Side-chain changes in a minibinder against an FCP1 homology domain

The site on this FCP1 homology domain-containing protein from Bacteroidota poses a mixed chemical problem. Its loops present several aspartates alongside a methionine and a tryptophan, with lysines and arginines nearby. A binder has to cover the nonpolar groups while finding partners for the charges it shields from water.

The target sequence is: MRKPTLILDLDGVLITTPMWKADEIDADGYSKFNANCVTNLNKLLSVFECDIILSSTRRTVKKLDEFNEIFKYRQINCPIKSFLPIYDHCKNRKEEIEQYINESDIVDFLIIDDDKSLNSLNPSIQNKLVRTELIKGFNEEKLNEAIRIIKRS

The starting 68-residue minibinder is: QPEGPEPSPEEFAFAQELAIDNSTYRFLYRRARSRGVPFEEAKRAVREGEKMTEAEATILFQRIIAAQ

Here is the predicted structure of the unmutated complex.
Amino acid sequence: MRKPTLILDLDGVLITTPMWKADEIDADGYSKFNANCVTNLNKLLSVFECDIILSSTRRTVKKLDEFNEIFKYRQINCPIKSFLPIYDHCKNRKEEIEQYINESDIVDFLIIDDDKSLNSLNPSIQNKLVRTELIKGFNEEKLNEAIRIIKRS
Amino acid sequence: QPEGPEPSPEEFAFAQELAIDNSTYRFLYRRARSRGVPFEEAKRAVREGEKMTEAEATILFQRIIAAQ
Repeated sequence: MRKPTLILDLDGVLITTPMWKADEIDADGYSKFNANCVTNLNKLLSVFECDIILSSTRRTVKKLDEFNEIFKYRQINCPIKSFLPIYDHCKNRKEEIEQYINESDIVDFLIIDDDKSLNSLNPSIQNKLVRTELIKGFNEEKLNEAIRIIKRS
Repeated sequence: QPEGPEPSPEEFAFAQELAIDNSTYRFLYRRARSRGVPFEEAKRAVREGEKMTEAEATILFQRIIAAQ
């Protein structure tokens, strides 16, 4: 049986910088992650053994091995297995995620993302979505929501 | 420590629109602004990007950043 997949965003999830501000920069030269959100992600990972697929738009300007160094530096307890593919025909996050799920035939997954297009996801996919808010990110409320979804599976 | 320019009222309103709407343009717009692309040019790029695919919009933003 395959490990479940965590489709994970960064902005609005682990990076909670307001839109009008530049990111704070960490000692490794990359954007700081919100410490509370990282703590909550690690709590989730302690009860949810999964493969992480990074869906962040930041994947268009930085390589997978660089993000794995970024995660390791910030003590995230699971590496990123791969990037969500970049699809030439997709116009938003909803289309990217639906395309990926359909072509990969995954049935056991969790999505953590704040993108508004996800409100129109197919219901069978949407019931596995933890939708965050930009400034709050993956806070304790959203961690509890993720755990509830996992327990229903 | 965090330090950033205070946005104009117009820039603040546009940032709020992006904050609740589309995660792709939130990152692309913020990156362009941090690299010195003026507000009106970055806003125009978002509006043009909305008419195309995410892949095409990403290329558009790379070009305006490179032109700085």

All structures and effects described here are predictions from modelling, and none has been checked by experiment. Each variant is made from, and compared with, the best design so far, called the template.

A15Q changes an alanine in the binder's helix 1 that rests against target Met19 and Trp20. Modelled in complex with the target, the variant is seemingly a stronger binder. Glutamine touches the same two residues and may cover more of them with its longer side chain. Although binder Arg30 loses its salt bridge to target Asp11 and its contact with target Thr17, A15Q becomes the template.

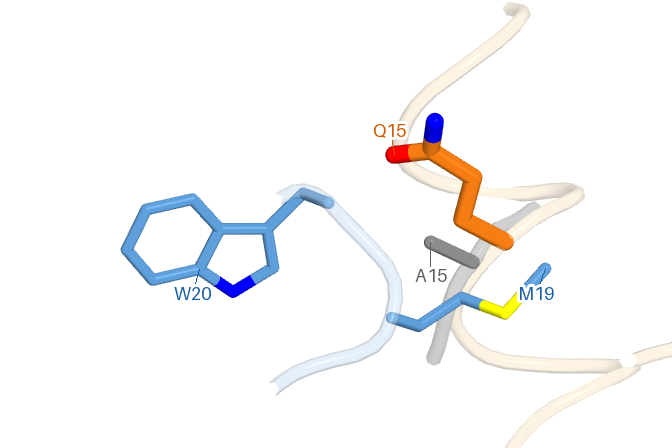
A15Q beside target Met19 and Trp20, with the old side chain in gray, the new one in orange and target residues in blue. In every panel, a dashed line is a polar contact in that particular model; the text follows the consensus of the predictions, so the two can differ.

R31K replaces a helix 2 arginine that lies against target Val61. The change is predicted to render the binder far less potent at binding the target. No reliable placement of the binder emerges, so there are no new contacts to interpret. Since the charge is conserved, arginine's reach or its flat guanidinium group may be what matters.

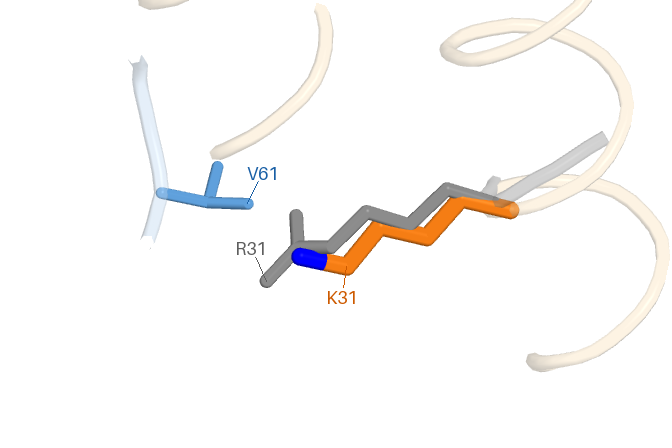
R31K on the binder, shown with target Val61.

M52Y alters a loop methionine that only grazes target Lys91. Judged against the template, it confers diminished predicted binding. Tyrosine grazes the same lysine, and binder Arg30 regains its salt bridge to target Asp11, so the contacts do not explain the decline.

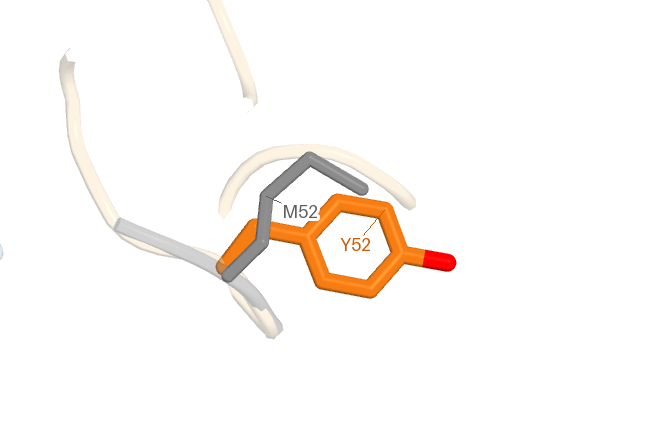
M52Y, with no target residue near enough to be drawn.

E3L and E54L come together. Binder Glu3, in the N-terminal loop, brushes target Lys21. Binder Glu54, in helix 4, shares a backbone hydrogen bond with target Cys90, lies against target Lys91 and Asn92, and sits near the like charge of target Glu96. The computed binding call is essentially no change, and the template stays. Binder Leu3 gains a backbone hydrogen bond to target Trp20 and lies along target residues 20 to 22, but Leu54 keeps only glancing contacts, and binder Phe12 leaves the tryptophan. Gains and losses may cancel.

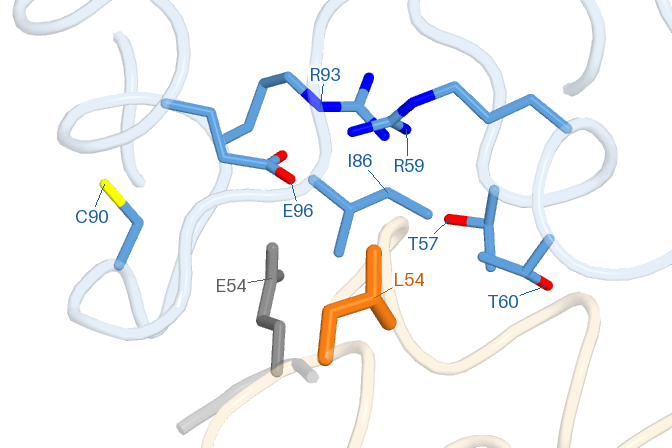
E54L among target residues including Arg59, Cys90, Arg93 and Glu96.

F12I and S23H change a helix 1 phenylalanine that touches target Trp20 and a helix 2 serine that hydrogen-bonds to target Asp115 through both backbone and side chain. Their predicted effect on binding is a large reduction. The variant has no dependable bound arrangement. Histidine may be too bulky for the serine's place, but the loss of the phenylalanine ring could also contribute.

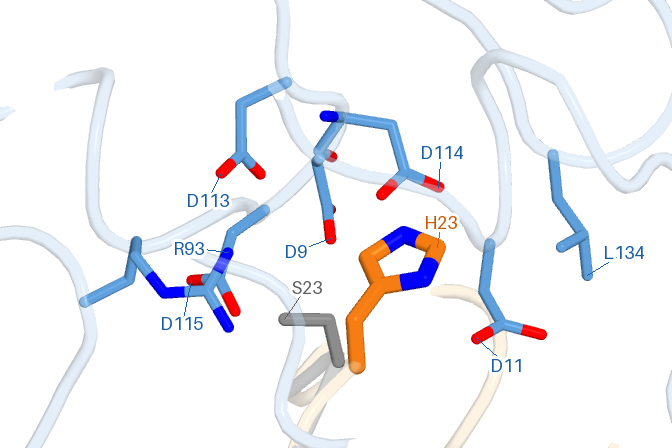
S23H laid onto the template's pose, near target Asp9, Asp11, Arg93 and Asp113 to Asp115.

F27A removes a helix 2 ring that lies across target Thr57, Arg58 and Val61, while T53M replaces a loop threonine that touches target Asp88 and His89 and hydrogen-bonds to the Asp88 backbone. In the modelled complex, this variant appears to be a much weaker binder. Its position on the target is uncertain. Lost aromatic packing and a lost hydroxyl are both plausible causes, and the pair does not separate them.

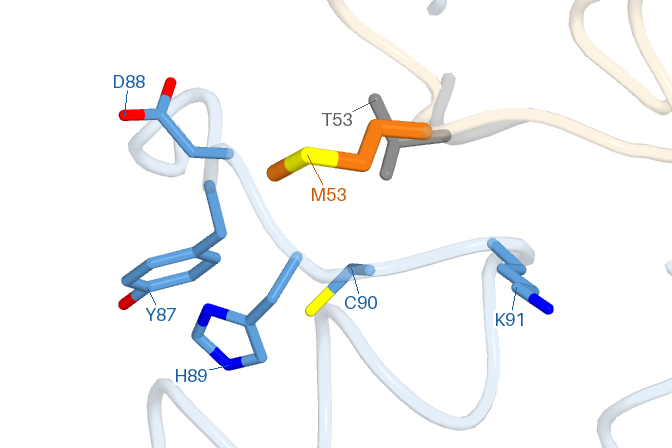
T53M laid onto the template's pose, beside target Tyr87 to Lys91.

E3L and E54N replace the binder glutamate that brushes target Lys21 and the one that sits by target Cys90, Lys91, Asn92 and Glu96. Together they are predicted to make the binder more potent. Leu3 rests on target Trp20 and Lys21, while Asn54 keeps the backbone bond to target Cys90 and adds a hydrogen bond to target Glu96. Only position 54 distinguishes this variant from E3L with E54L, which suggests that a polar partner for Glu96 does more than charge removal alone. Both changes enter the template.

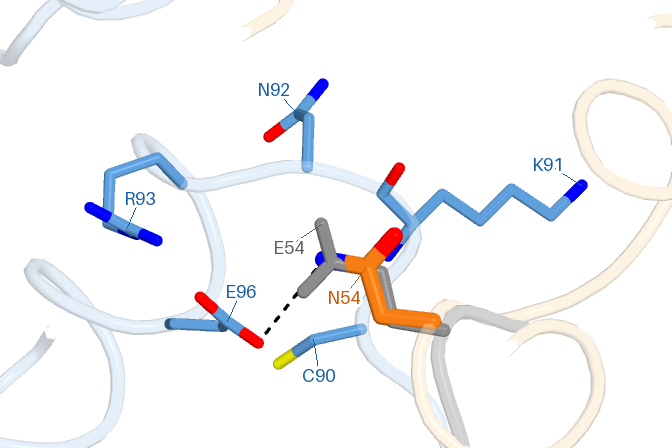
E54N with target Cys90, Lys91, Asn92, Arg93 and Glu96.

I20M changes a helix 1 isoleucine at the edge of target Lys116 and Arg131, and R31K changes the arginine on target Val61. Relative to the template, the pair confers diminished binding in the prediction. Met20 and Lys31 make only marginal contact with the target. Binder Asp21 also loses a salt bridge to target Lys116, and binder Arg26 its hydrogen bond to the target's Asp11 backbone. R31K is the likelier cause, given its result alone.

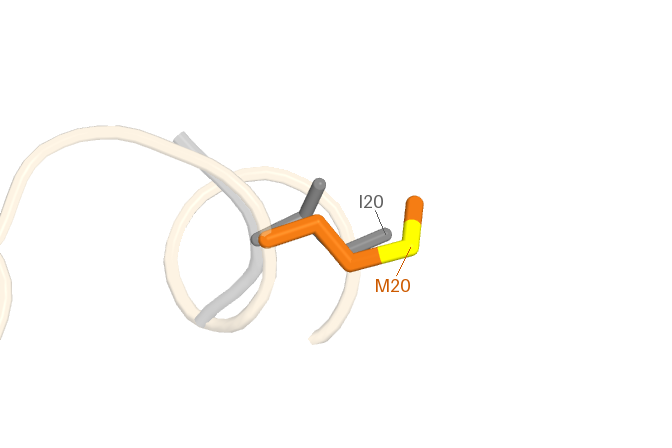
I20M, which has no target residue within drawing distance.

D21R reverses the charge of the helix 1 aspartate paired with target Lys116, and M52E puts an acid in place of the methionine grazing target Lys91. The predicted binding call is no appreciable change, and neither is kept. Arg21 only skirts target Asp115 and Lys116, and Glu52 forms no salt bridge. The lost ion pair may be worth little, unless the two changes offset each other.

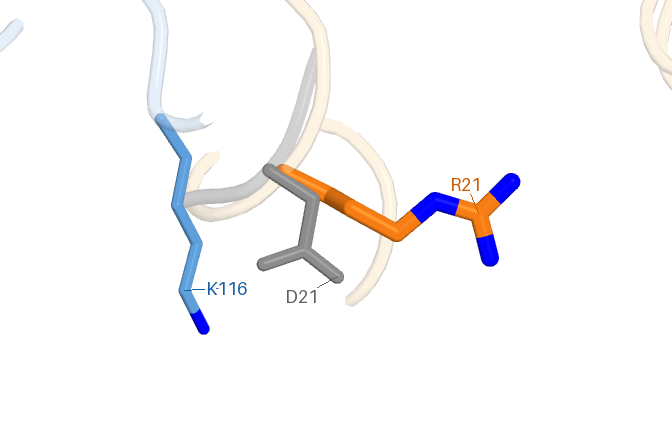
D21R on the binder, shown with target Lys116.

S23Y replaces the serine bonded to target Asp115, and T58H replaces a helix 4 threonine that touches target Thr60. The expected effect on binding, judged against the template, is a large reduction. The binder cannot be placed with confidence. Both changes add a ring, and crowding at position 23 would fit the earlier histidine variant, though neither variant isolates it.

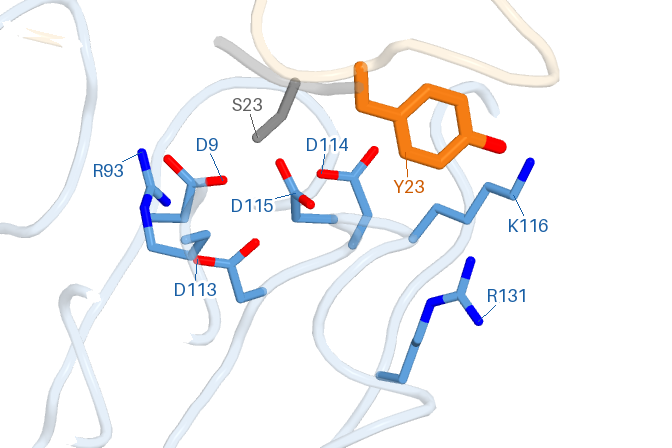
S23Y among target residues including Asp9, Arg93, Asp114 and Asp115.

Y29L changes a helix 2 tyrosine lying on target Met19, and N54P changes the asparagine bonded to target Cys90 and Glu96. Modelled with the target, the variant is seemingly a far weaker binder. No trustworthy complex results. Proline has neither a backbone NH nor a side-chain donor, so it may forfeit both bonds, and leucine may also cover the methionine less well.

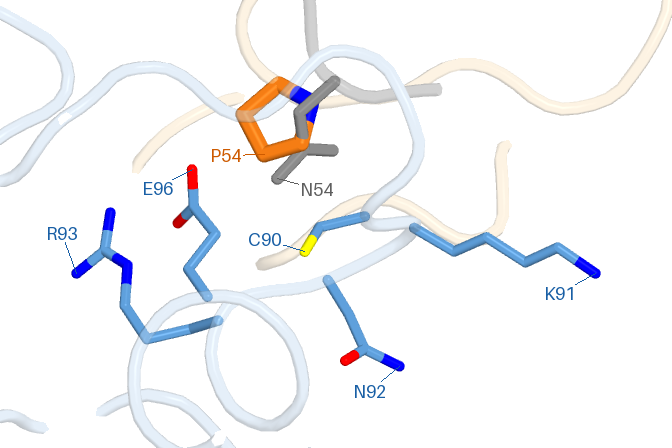
N54P beside target Cys90 to Arg93 and Glu96.

Q15M replaces the helix 1 glutamine on target Met19 and Trp20. It is predicted to leave the binder neither more nor less potent, and the template stands. Methionine touches the same pair, while binder Arg30 loses contact with target Thr17. The two side chains are similar in length, so reach may count for more than polarity here.

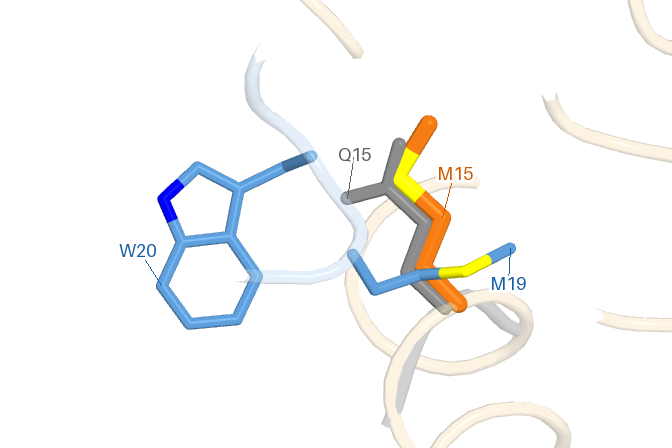
Q15M against target Met19 and Trp20.

I59R changes a helix 4 isoleucine that has no persistent contact with the target. Judged against the template, it confers no real change in computed binding and is not retained. Arginine finds no lasting partner either, probably because the position lies outside the interface.

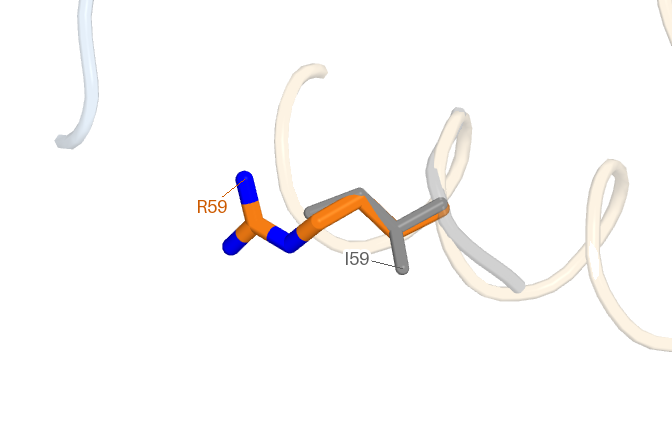
I59R, with no target residue close enough to show.

T53I replaces the loop threonine that touches target Asp88 and His89 and bonds to the Asp88 backbone. The modelled binding call is a loss. Isoleucine still touches both residues, but the hydrogen bond is gone. Because both side chains branch at the beta carbon, the comparison suggests that the hydroxyl is the useful feature.

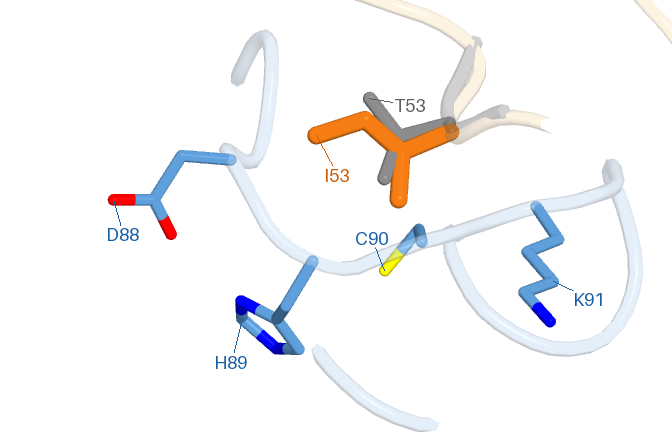
T53I with target Asp88, His89, Cys90 and Lys91.

R31F and N54L put nonpolar groups in place of the arginine on target Val61 and the asparagine bonded to target Cys90 and Glu96. Their predicted effect on binding is a reduction. Phe31 still meets the valine. Leu54 keeps the backbone bond and lies against target Lys91, Asn92 and Glu96, but cannot hydrogen-bond to the glutamate. That fits the earlier advantage of asparagine over leucine, although R31F may share the cost.

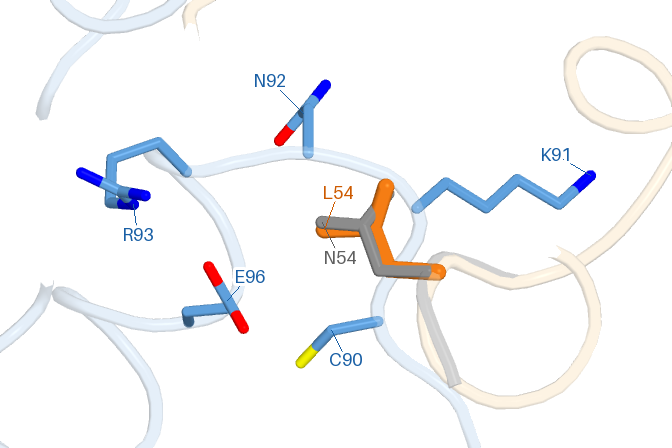
N54L near target Cys90, Lys91, Asn92, Arg93 and Glu96.

Q15M and Y25L change the glutamine on target Met19 and Trp20 and a helix 2 tyrosine with no sustained target contact. The variant, modelled in complex with the target, is seemingly a stronger binder, and it becomes the template. Met15 keeps the same partners, and Leu25 has none on the target. Binder Thr53 gains contact with target Cys90, while binder Asp21 loses its salt bridge to target Lys116 and binder Asn54 leaves target Lys91. Since Q15M alone is neutral, the gain points to Y25L, by itself or together with Met15. The contacts offer no clear reason, though the binder's own packing may shift.

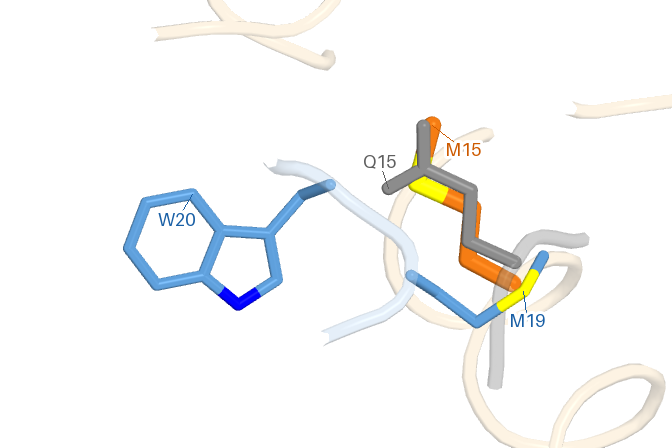
Q15M in the variant that also carries Y25L, with target Met19 and Trp20.

A19S changes a helix 1 alanine touching target Met19, and R30A truncates a helix 2 arginine. That arginine also touches Met19, bonds to the backbone of target Lys21 and pairs with target Asp23, though it lies near the like charge of target Arg58. The changes render the binder less potent in the prediction. Ser19 still meets the methionine, but Ala30 has no lasting contact, and binder Gln1 and Leu3 lose their backbone bonds to the target. The arginine's missing network is the likelier cause, though it is not tested alone.

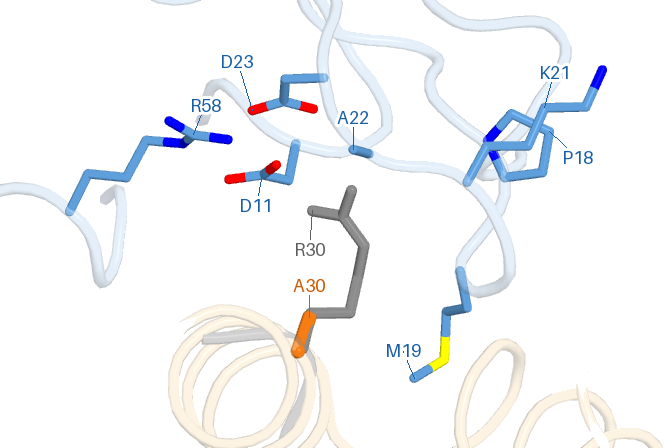
R30A among target residues including Asp11, Met19, Lys21, Asp23 and Arg58.

L3V shortens the loop leucine that shares a backbone bond with target Trp20 and touches target Lys21 and Ala22, while S23V replaces the serine bonded to target Asp115. Against the template, the pair confers greatly diminished predicted binding. Val3 keeps its backbone bond, as does Val23, which lies against target Arg93, Asp114 and Asp115 without a side-chain hydrogen bond. Binder Ala19 and Leu28 lose contact with target Met19 and Thr57, respectively. A branched nonpolar group among these charges is probably costly, though L3V cannot be excluded.

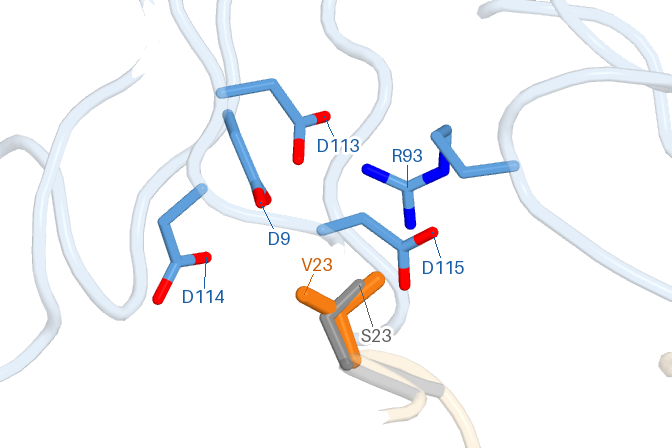
S23V with target Asp9, Arg93, Asp113, Asp114 and Asp115.

The best design overall carries E3L, A15M, Y25L and E54N relative to the start. It is predicted to bind far better than the starting design, and its interface is modelled with confidence.

Its sequence is: QPLGPEPSPEEFAFMQELAIDNSTLRFLYRRARSRGVPFEEAKRAVREGEKMTNAEATILFQRIIAAQ

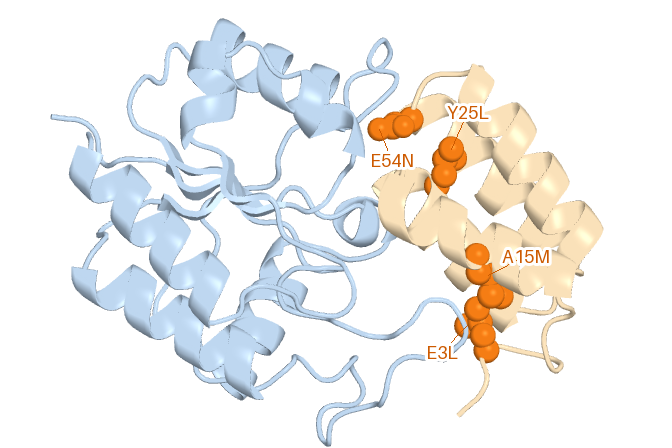
The whole final complex, with the target in pale blue, the binder in pale orange and the side chains that differ from the start as orange spheres.

The predictions favor a binder whose helix 2 supplies polar partners to the target's aspartates: a small hydroxyl, Ser23, for target Asp115, and Arg26 and Arg30 for target Asp114 and Asp23. The same helix lays Phe27 and Arg31 over the surface around target Val61. Target Met19 and Trp20 are covered by binder Phe12, Leu18, Ala19, Tyr29 and a long side chain at position 15, with the backbone of binder Leu3 bonded alongside. Toward the binder's other end, Thr53 and Asn54 offer neutral hydrogen-bonding groups to target Asp88, Cys90 and Glu96. Away from direct contact, leucine is favored at binder position 25, at least alongside Met15.

The predictions argue most directly against lysine at binder position 31, tyrosine at 52 and loss of the hydroxyl at 53. With less certainty, because the changes come in pairs, they also disfavor bulky or nonpolar residues at 23, proline or leucine in place of Asn54, and cutting Phe27 or Arg30 back to alanine.